# An antibody Fv against dihydrodipicolinate reductase

The starting design was an antibody Fv modelled against dihydrodipicolinate reductase from Rhodobacterales, on a surface of strands and loops. All structures and binding effects described here were computed, not measured.

Target sequence: MCPKTNRFPPTVNAMSVPMALVLVMSLATPCWAQGTQNIRTRDEFLALVEGARLSTLGMVMRIRGDGSITGRAFGTPLRGTWDWSDTYFCSALRFGGRNHARNCQTVMVISHTLRMTEDEGRGLFTDFWLRR

Starting design: VH: EVQLVQSGGDLVQPGGSLRLSCAVSGFTVSNHYMTWVRQAPGRGLEWVSLISPKGLILYADSVKGRFTISRDNSKNTLYLQMNSLRVEDTAVYYCARLATPNFDEPPGEYWGQGTLVTVSS VL: DIQMTQSPSALSASVGDRVTITCQASQDVDDFVNWYQQKPGKAPKLLIYDASSLATGVPSRFSGGGSGTDFTFTISSLQPEDIATYYCHQLYSSPLTFGQGTKVELK

The two are predicted to dock like this:
């Protein structure tokens, strides 16, 4: 079952839609698979990332349920810790010999990639392919 | 429309300095991995430098300490400051935006037209 | 430094031929290998990224494969417009090295 990301028409969402109607709409490709979905809970986040490799250009990392992050950026080791606070993924990283202080990020799924945007969504973003 | 318009190539003497510019339109320079690649006449491609969205900076060993990659977000421009130039730095220099996953800006990889730097005594 | 060794350094082929170029990394580079086409006087053009993914707008006759240290690039049916020099490029570890190039010519 896959509700569309972003804004469903109110009529679809406002009617106690029978399960059969939800399934029929699922046959037309779920809306969240076509657009964006904000990840607002720790459980949603872990369902996406635990056991996955997050990768982008020259960079790979794994985010684990124990609050650890490991990976690599252009051959340089990447390590860190994370927690979930409010609706944000908050992480502190070390790579390239530098410490990057704890920063809280919005998390979005866009098609088959994950976007993390720093400063609670106001800052720089990084997009990751998810691979299992 | 994505464009990377390069300028700043010139003929300089060994030991001289030069600043290359790569003016970007169609995307935000600070959101992407930007790189400089050079090609000496009749030779293959040689990677020079890279800057990441989060400020990771890498250099080829042959240019470390002499070249500085930077960007100015207010001008949406990538730079390569080249100091202590040597004859072996003679090349066409390209700037490029490297491909990454990105849904909000035109996808793919984009290259500037190249600019010639000649270092000759 | 990771060396990227291409084979062959040059080849001649006829229109319609299958062309294969190999690239060997001196160390494991995962799948962080791109393939580029360059025509004289032009900037390089990305064809394949992450070893096997086709770049946007690139014809399907181009393909790539491999991981670790051994990579291949294939043109399934050579066209006249494919006459160029081809480069592999690793983005795994600094310095981000290119192969020496393979010049493809018409027979």
């Amino acid at each position: 079952m896959c509700p569309k990301t972003n804004r469903f028409p109110p009529t679809v969402n406002a009617m106690s839609v029978p399960m059969a109607l939800v399934l029929v709409m699922s046959l037309a490709t779920p809306c969240w698979a076509q657009g964006t979905q904000n990840i607002r809970t720790r459980d949603e986040f872990l369902a996406l990332v635990e056991g996955a490799r997050l990768s982008t250009l020259g960079m790979v990392m794994r985010i684990r349920g124990d609050g650890s992050i490991t990976g690599r950026a252009f051959g340089t080791p990447l390590r860190g810790t994370w927690d979930w606070s409010d609706t944000y993924f908050c992480s502190a990283l070390r790579f390239g010999g530098r410490n990057h202080a704890r920063n809280c990020q919005t998390v979005m799924v866009i098609s088959h990639t994950l976007r993390m945007t720093e400063d609670e969504g106001r800052g720089l973003f990084t997009d990751f392919w998810l691979r299992r | 429309e994505v464009q990377l318009v390069q300028s700043g190539g010139d003929l300089v003497q060994p030991g001289g300095s030069l600043r290359l510019s790569c003016a970007v339109s169609g995307f935000t320079v600070s959101n992407h991995y930007m790189t400089w690649v050079r090609q000496a006449p009749g030779r293959g491609l040689e990677w020079v430098s890279l800057i990441s969205p989060k400020g990771l900076i890498l250099y080829a060993d042959s240019v470390k300490g002499r070249f500085t990659i930077s960007r100015d977000n207010s001008k949406n421009t990538l730079y390569l400051q080249m100091n202590s130039l040597r004859v072996e730095d003679t090349a066409v220099y390209y700037c490029a935006r490297l491909a990454t996953p990105n849904f909000d800006e035109p996808p793919g990889e984009y290259w500037g037209q190249g600019t010639l730097v000649t270092v000759s005594s | 430094d990771i060396q990227m060794t291409q084979s062959p350094s040059a080849l001649s082929a006829s229109v319609g031929d299958r062309v294969t170029i190999t690239c060997q990394a001196s160390q494991d580079v995962d799948d962080f290998v791109n393939w580029y086409q360059q025509k004289p006087g032009k900037a390089p053009k990305l064809l394949i990224y992450d070893a096997s993914s086709l770049a946007t707008g690139v014809p399907s006759r181009f393909s790539g494969g491999g991981s670790g240290t051994d990579f291949t690039f294939t043109i399934s049916s050579l066209q006249p417009e494919d006459i160029a020099t081809y480069y592999c490029h690793q983005l795994y570890s600094s310095p981000l090295t290119f192969g020496q190039g393979t010049k493809v010519e018409l027979k």

H: and L: mark the binder's heavy and light chains, and unprefixed residues belong to the target. Numbering is sequential along each chain.

The Fv gathered around two hydrophobic loop residues of the target. H:Tyr33, H:Leu98, H:Thr100 and L:Leu91 lay against Leu57, while H:Tyr33, H:Leu50, H:Leu56, H:Leu58 and L:Leu96 surrounded Phe74. Salt bridges joined H:Lys54 to Glu118, H:Asp104 to Arg115, L:Asp30 to Arg53, and both L:Asp31 and L:Asp50 to Arg131. Each step was compared with the current lead, initially this design.

## Step 1: H:Leu56Ile/L:Asp31Tyr

With H:Leu56Ile/L:Asp31Tyr, predicted binding was improved. In CDR-H2, isoleucine kept leucine's contact with Phe74. In CDR-L1, the salt bridge to Arg131 gave way to a tyrosine lying against Arg53 and Arg131. Aromatic rings pair well with arginine's flat guanidinium group, but this step could not separate the two swaps. Both entered the current lead.

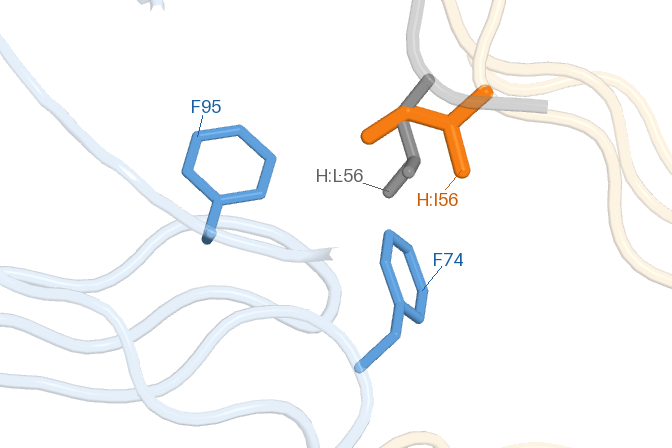
H:Leu56Ile beside Phe74 and Phe95, with the old side chain gray, the new one orange and target residues blue. Each close-up shows one of several predicted models, with close polar atoms joined by dashes; some don't hold up in repeat predictions, and the text doesn't count them.

## Step 2: H:Thr100Tyr

H:Thr100Tyr left predicted binding essentially unchanged. This CDR-H3 position traded contact with Leu57 for Thr56. H:Ile56 reached Phe95 and L:Tyr31 gained hydrogen bonds to Ser55 and Arg131, but H:Pro101 lost Thr56 and Phe128, and L:Phe32 lost Met59. Gains and losses apparently cancelled, and threonine stayed.

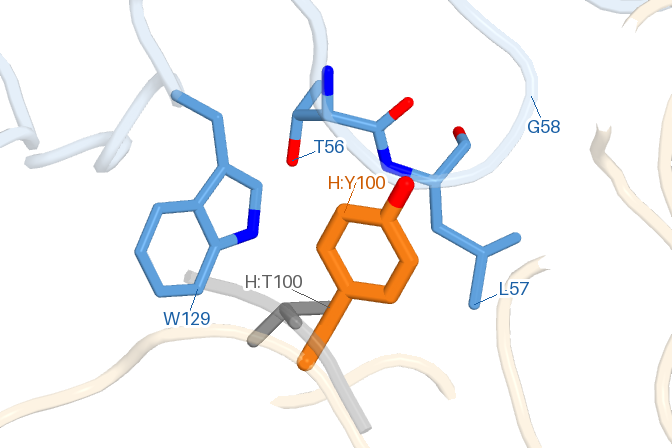
H:Thr100Tyr with Thr56, Leu57, Gly58 and Trp129.

## Step 3: L:Ser93Leu

L:Ser93Leu, in CDR-L3, was predicted to impair binding. Like serine, leucine only grazed Phe74 and Gly75, so its hydrophobic bulk found little to bury against. Elsewhere L:Ser52 gained a hydrogen bond to Arg131 and the H:Lys54–Glu118 salt bridge disappeared. That distant loss may have mattered, as the local contacts explained little. The swap was dropped.

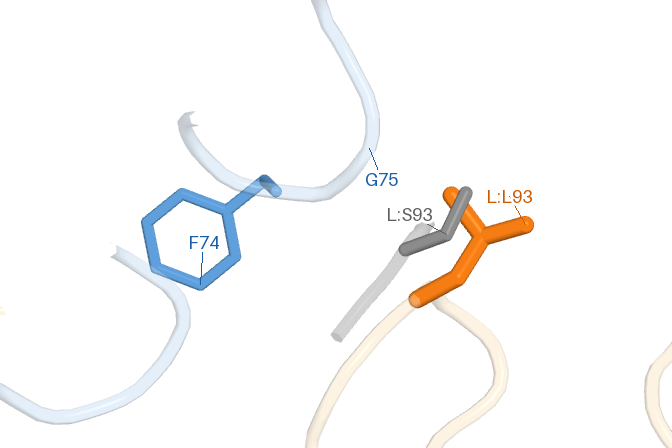
L:Ser93Leu near Phe74 and Gly75.

## Step 4: L:Leu96Thr

Predicted binding was reduced by L:Leu96Thr. Leucine had pressed against Phe74 from CDR-L3, whereas the shorter, more polar threonine made no lasting target contact. H:Thr100 also came away from Leu57. The phenyl ring probably needed a longer nonpolar neighbour, and leucine was retained.

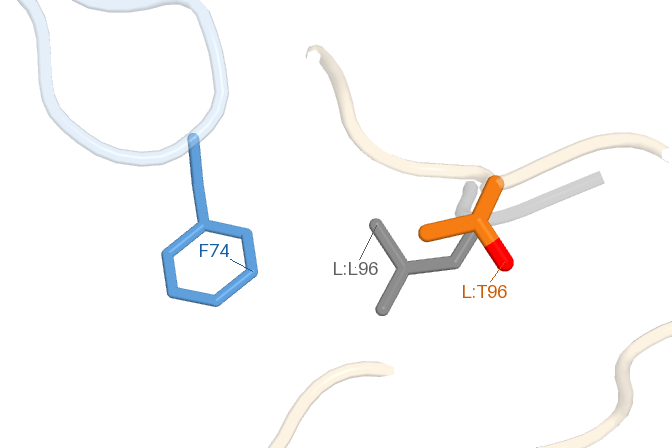
L:Leu96Thr next to Phe74.

## Step 5: L:Tyr31Ala

Under L:Tyr31Ala, predicted binding was reduced. Tyrosine had rested against Arg53 and Arg131, which alanine's methyl group scarcely reached. This suggested that the side chain contributed something alanine could not supply. The current lead kept its tyrosine.

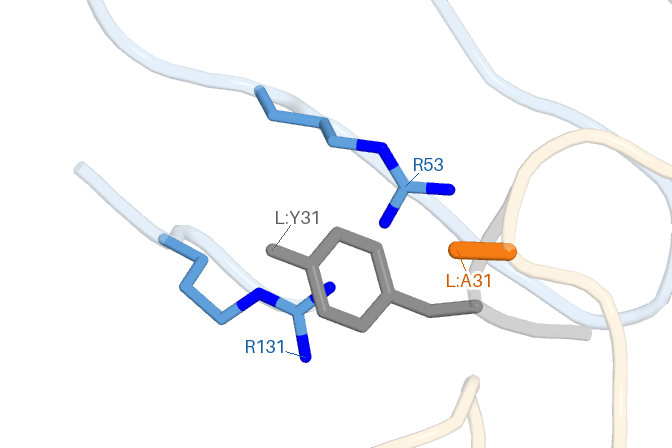
L:Tyr31Ala with Arg53 and Arg131.

## Step 6: H:Tyr33Leu/H:Ile56Val

The pair H:Tyr33Leu/H:Ile56Val was predicted to impair binding severely. H:Leu33, in CDR-H1, still touched Leu57 and Phe74, while H:Val56 shifted from Phe74 to Phe95. New contacts joined H:Asn31 to Leu124 and the H:Gly55 backbone to Arg98, but H:Pro101 lost Phe128 and L:Tyr49 lost Trp129. Shrinking two side chains around Phe74 may have loosened the core, although neither swap could be blamed individually. Both were discarded.

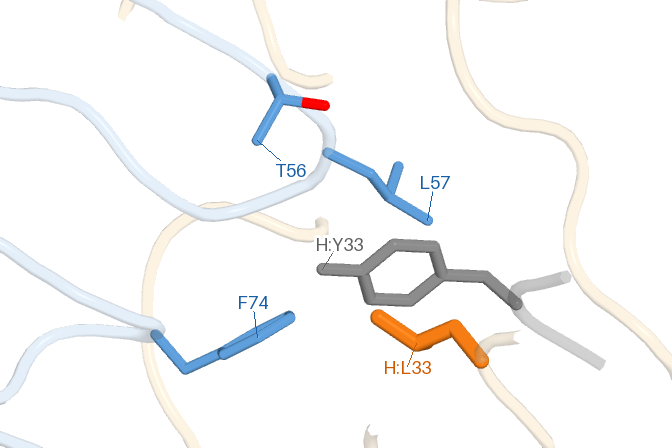
H:Tyr33Leu with Thr56, Leu57 and Phe74.

## Step 7: H:Asn102Asp

After H:Asn102Asp, predicted binding was about the same. The CDR-H3 asparagine had only brushed Arg115 and Asp127. Aspartate placed a negative charge near Asp127, normally an unfavorable arrangement, yet no clear penalty followed, perhaps because the position was peripheral. Asparagine remained.

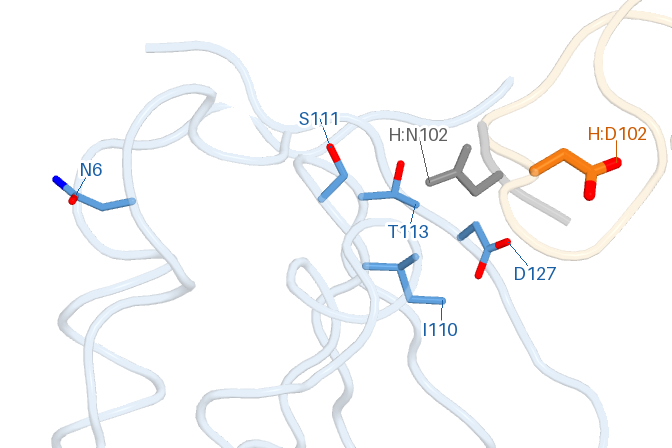
H:Asn102Asp among Asn6, Ile110, Ser111, Thr113 and Asp127.

## Step 8: H:Asn31Ser

H:Asn31Ser made no appreciable difference to predicted binding. Asparagine in CDR-H1 had skimmed Leu124, and serine had no persistent partner. There seemed to be little to lose here, and the current lead stood.

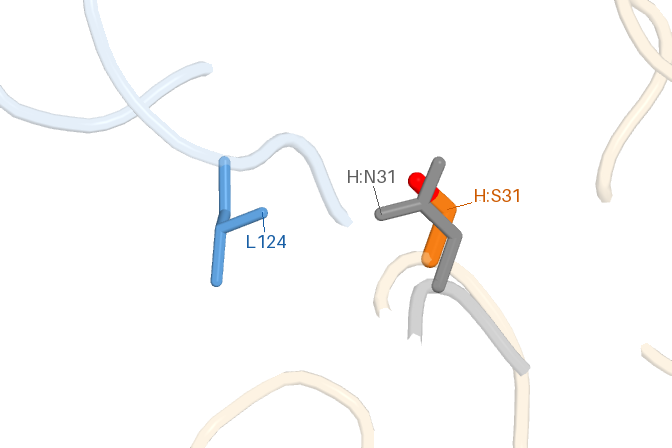
H:Asn31Ser near Leu124.

## Step 9: L:Tyr31Thr

With L:Tyr31Thr, predicted binding was effectively unchanged. Threonine gave up tyrosine's packing on both arginines and only grazed Arg53, while L:Phe32 lost Met59. An aromatic ring was therefore apparently not essential. The contacts did not explain why threonine was tolerated when alanine was not. Tyrosine was carried forward.

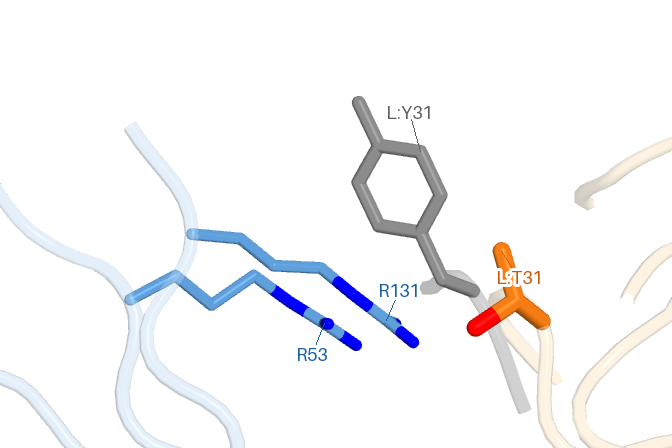
L:Tyr31Thr with Arg53 and Arg131.

## Step 10: L:Phe32Asp

Predicted binding held level with L:Phe32Asp. The CDR-L1 ring had covered Ser55, Gly58, Met59 and Val60, whereas aspartate made no stable contact. H:Ile56 picked up Phe95, though whether that compensated was unclear. A residue can touch a broad patch and still seem to contribute little. The swap was not adopted.

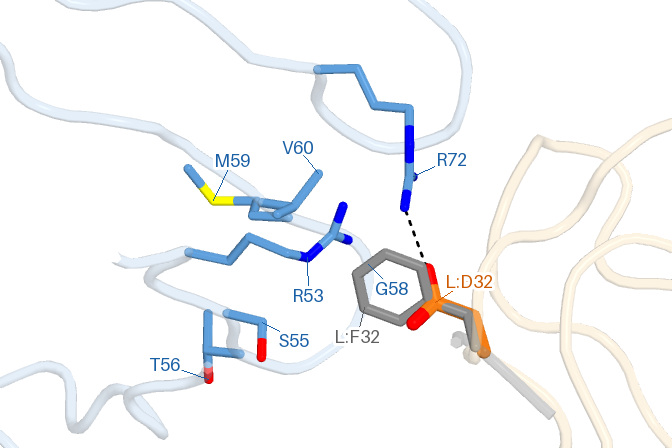
L:Phe32Asp with Arg53, Ser55, Thr56, Gly58, Met59, Val60 and Arg72.

## Step 11: H:Leu50Ile/H:Phe103Ile

Together, H:Leu50Ile/H:Phe103Ile reduced predicted binding. In the current lead, H:Leu50 lightly touched Leu57 and Phe74, and isoleucine kept only the former. In CDR-H3, H:Phe103 had a backbone hydrogen bond to Asp127; isoleucine lost it and leaned on Ile110 and Thr113. Branching close to the backbone restricts conformation and might have hurt at either position. Neither swap was kept.

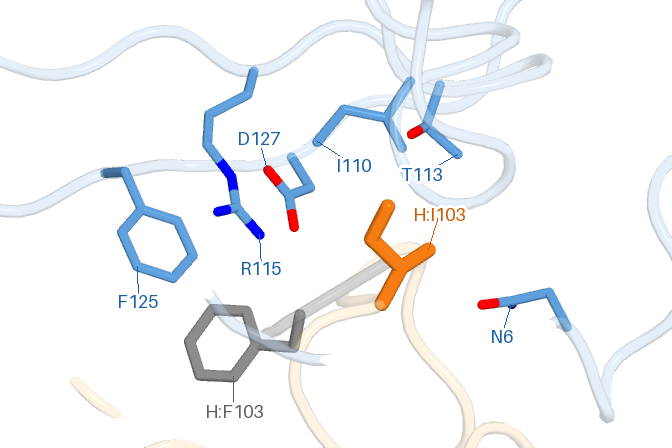
H:Phe103Ile with Asn6, Ile110, Thr113, Arg115, Phe125 and Asp127.

## Step 12: L:Tyr92Phe

L:Tyr92Phe left predicted binding much as it was. Removing the hydroxyl cost this CDR-L3 residue its hydrogen bond to Arg72, but the ring still lay against that arginine and the backbone still bonded to Gly75. The hydroxyl thus appeared dispensable, though tyrosine stayed in the current lead.

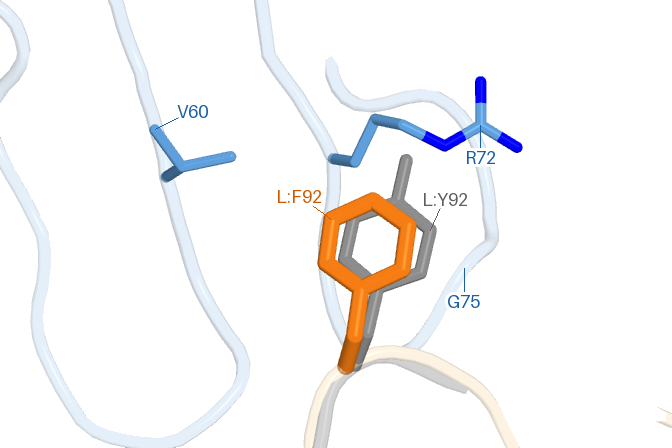
L:Tyr92Phe with Val60, Arg72 and Gly75.

## Step 13: H:Phe103Ala

H:Phe103Ala was predicted to improve binding. Alanine preserved the backbone hydrogen bond to Asp127 and also nestled against Ile110 and Thr113, while H:Pro107 gained contact with Trp129. In the current lead phenylalanine had offered only the bond, and in step 11 isoleucine only the packing. A small side chain plausibly let the loop sit close enough for both. This design became the current lead.

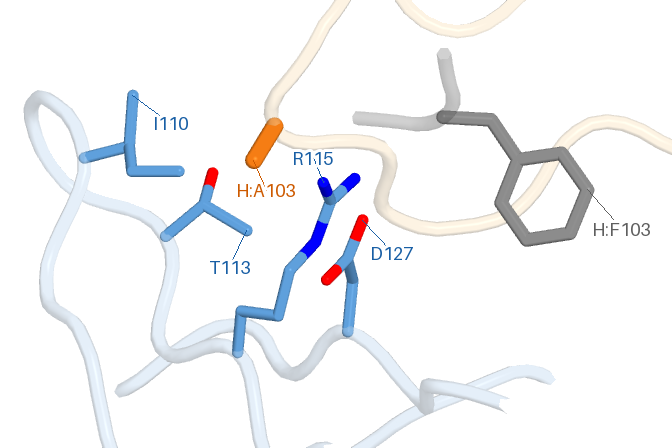
H:Phe103Ala with Ile110, Thr113, Arg115 and Asp127, the old binder laid onto the new pose.

## Step 14: H:Lys54Glu/H:Leu58Ile

Predicted binding was sharply reduced by H:Lys54Glu/H:Leu58Ile, both in CDR-H2. Lysine had formed a salt bridge with Glu118 and a hydrogen bond with Thr126, while glutamate held no target contact. H:Ile58 still met Phe74. CDR-H3 also loosened: H:Thr100 lost Leu57, H:Ala103 lost Thr113 and H:Pro107 lost Trp129. Reversing the charge opposite Glu118 was a plausible cause, but was not tested alone. Both swaps were rejected.

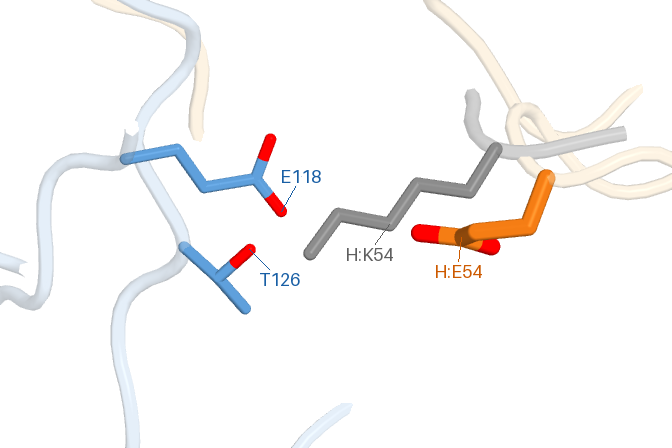
H:Lys54Glu with Glu118 and Thr126.

## Step 15: L:Asp30Leu

With L:Asp30Leu, predicted binding was improved. This CDR-L1 position surrendered its salt bridge to Arg53 for a glancing contact with Val60. L:Tyr31 gained a hydrogen bond to Ser55, and L:Asp50 lost its packing on Trp129. Salt bridges can add little because both charges must shed water, so the benefit may have come from a better-settled loop, though the contacts left this uncertain. The swap joined the current lead.

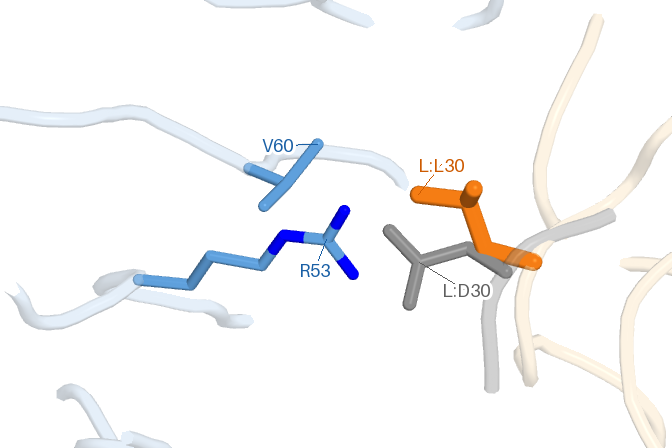
L:Asp30Leu with Arg53 and Val60.

## The resulting design

The best design overall carried H:Leu56Ile/H:Phe103Ala/L:Asp30Leu/L:Asp31Tyr. Its predicted binding was greatly improved over the start, and its interface was modelled with confidence.

Final design: VH: EVQLVQSGGDLVQPGGSLRLSCAVSGFTVSNHYMTWVRQAPGRGLEWVSLISPKGIILYADSVKGRFTISRDNSKNTLYLQMNSLRVEDTAVYYCARLATPNADEPPGEYWGQGTLVTVSS VL: DIQMTQSPSALSASVGDRVTITCQASQDVLYFVNWYQQKPGKAPKLLIYDASSLATGVPSRFSGGGSGTDFTFTISSLQPEDIATYYCHQLYSSPLTFGQGTKVELK

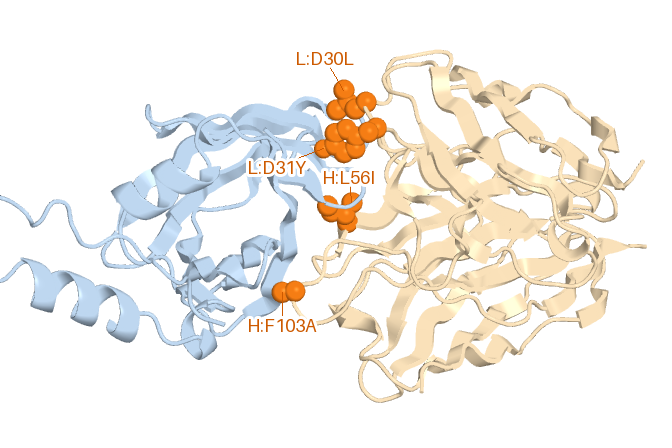
The whole final complex, with the target pale blue, the binder pale orange and side chains differing from the start as orange spheres.

## What this target wants from a binder

The predictions favored a well-filled hydrophobic centre around Leu57 and Phe74, built from H:Tyr33, H:Ile56, H:Leu58, H:Leu98, H:Thr100, L:Leu91 and L:Leu96. Beside it, the ring of L:Tyr92 met Arg72, with phenylalanine serving about as well, and the CDR-L3 backbone bonded to Phe74 and Gly75.

In CDR-H3 they favored a small residue at H:103, able to approach Ile110 and Thr113 while bonding to Asp127, with H:Pro101 and H:Pro107 against Trp129. Charge appeared useful selectively. The best design kept positive H:Lys54 opposite Glu118 and negative H:Asp104 and L:Asp50 opposite Arg115 and Arg131, but had uncharged residues near Arg53: leucine at L:30 and tyrosine at L:31, where threonine was also tolerated.

The predictions argued against a short polar residue at L:96, alanine at L:31 and leucine at L:93. On the evidence of paired swaps only, they also disfavored shrinking H:33 and H:56 together, isoleucine at both H:50 and H:103, and an acid at H:54 alongside isoleucine at H:58.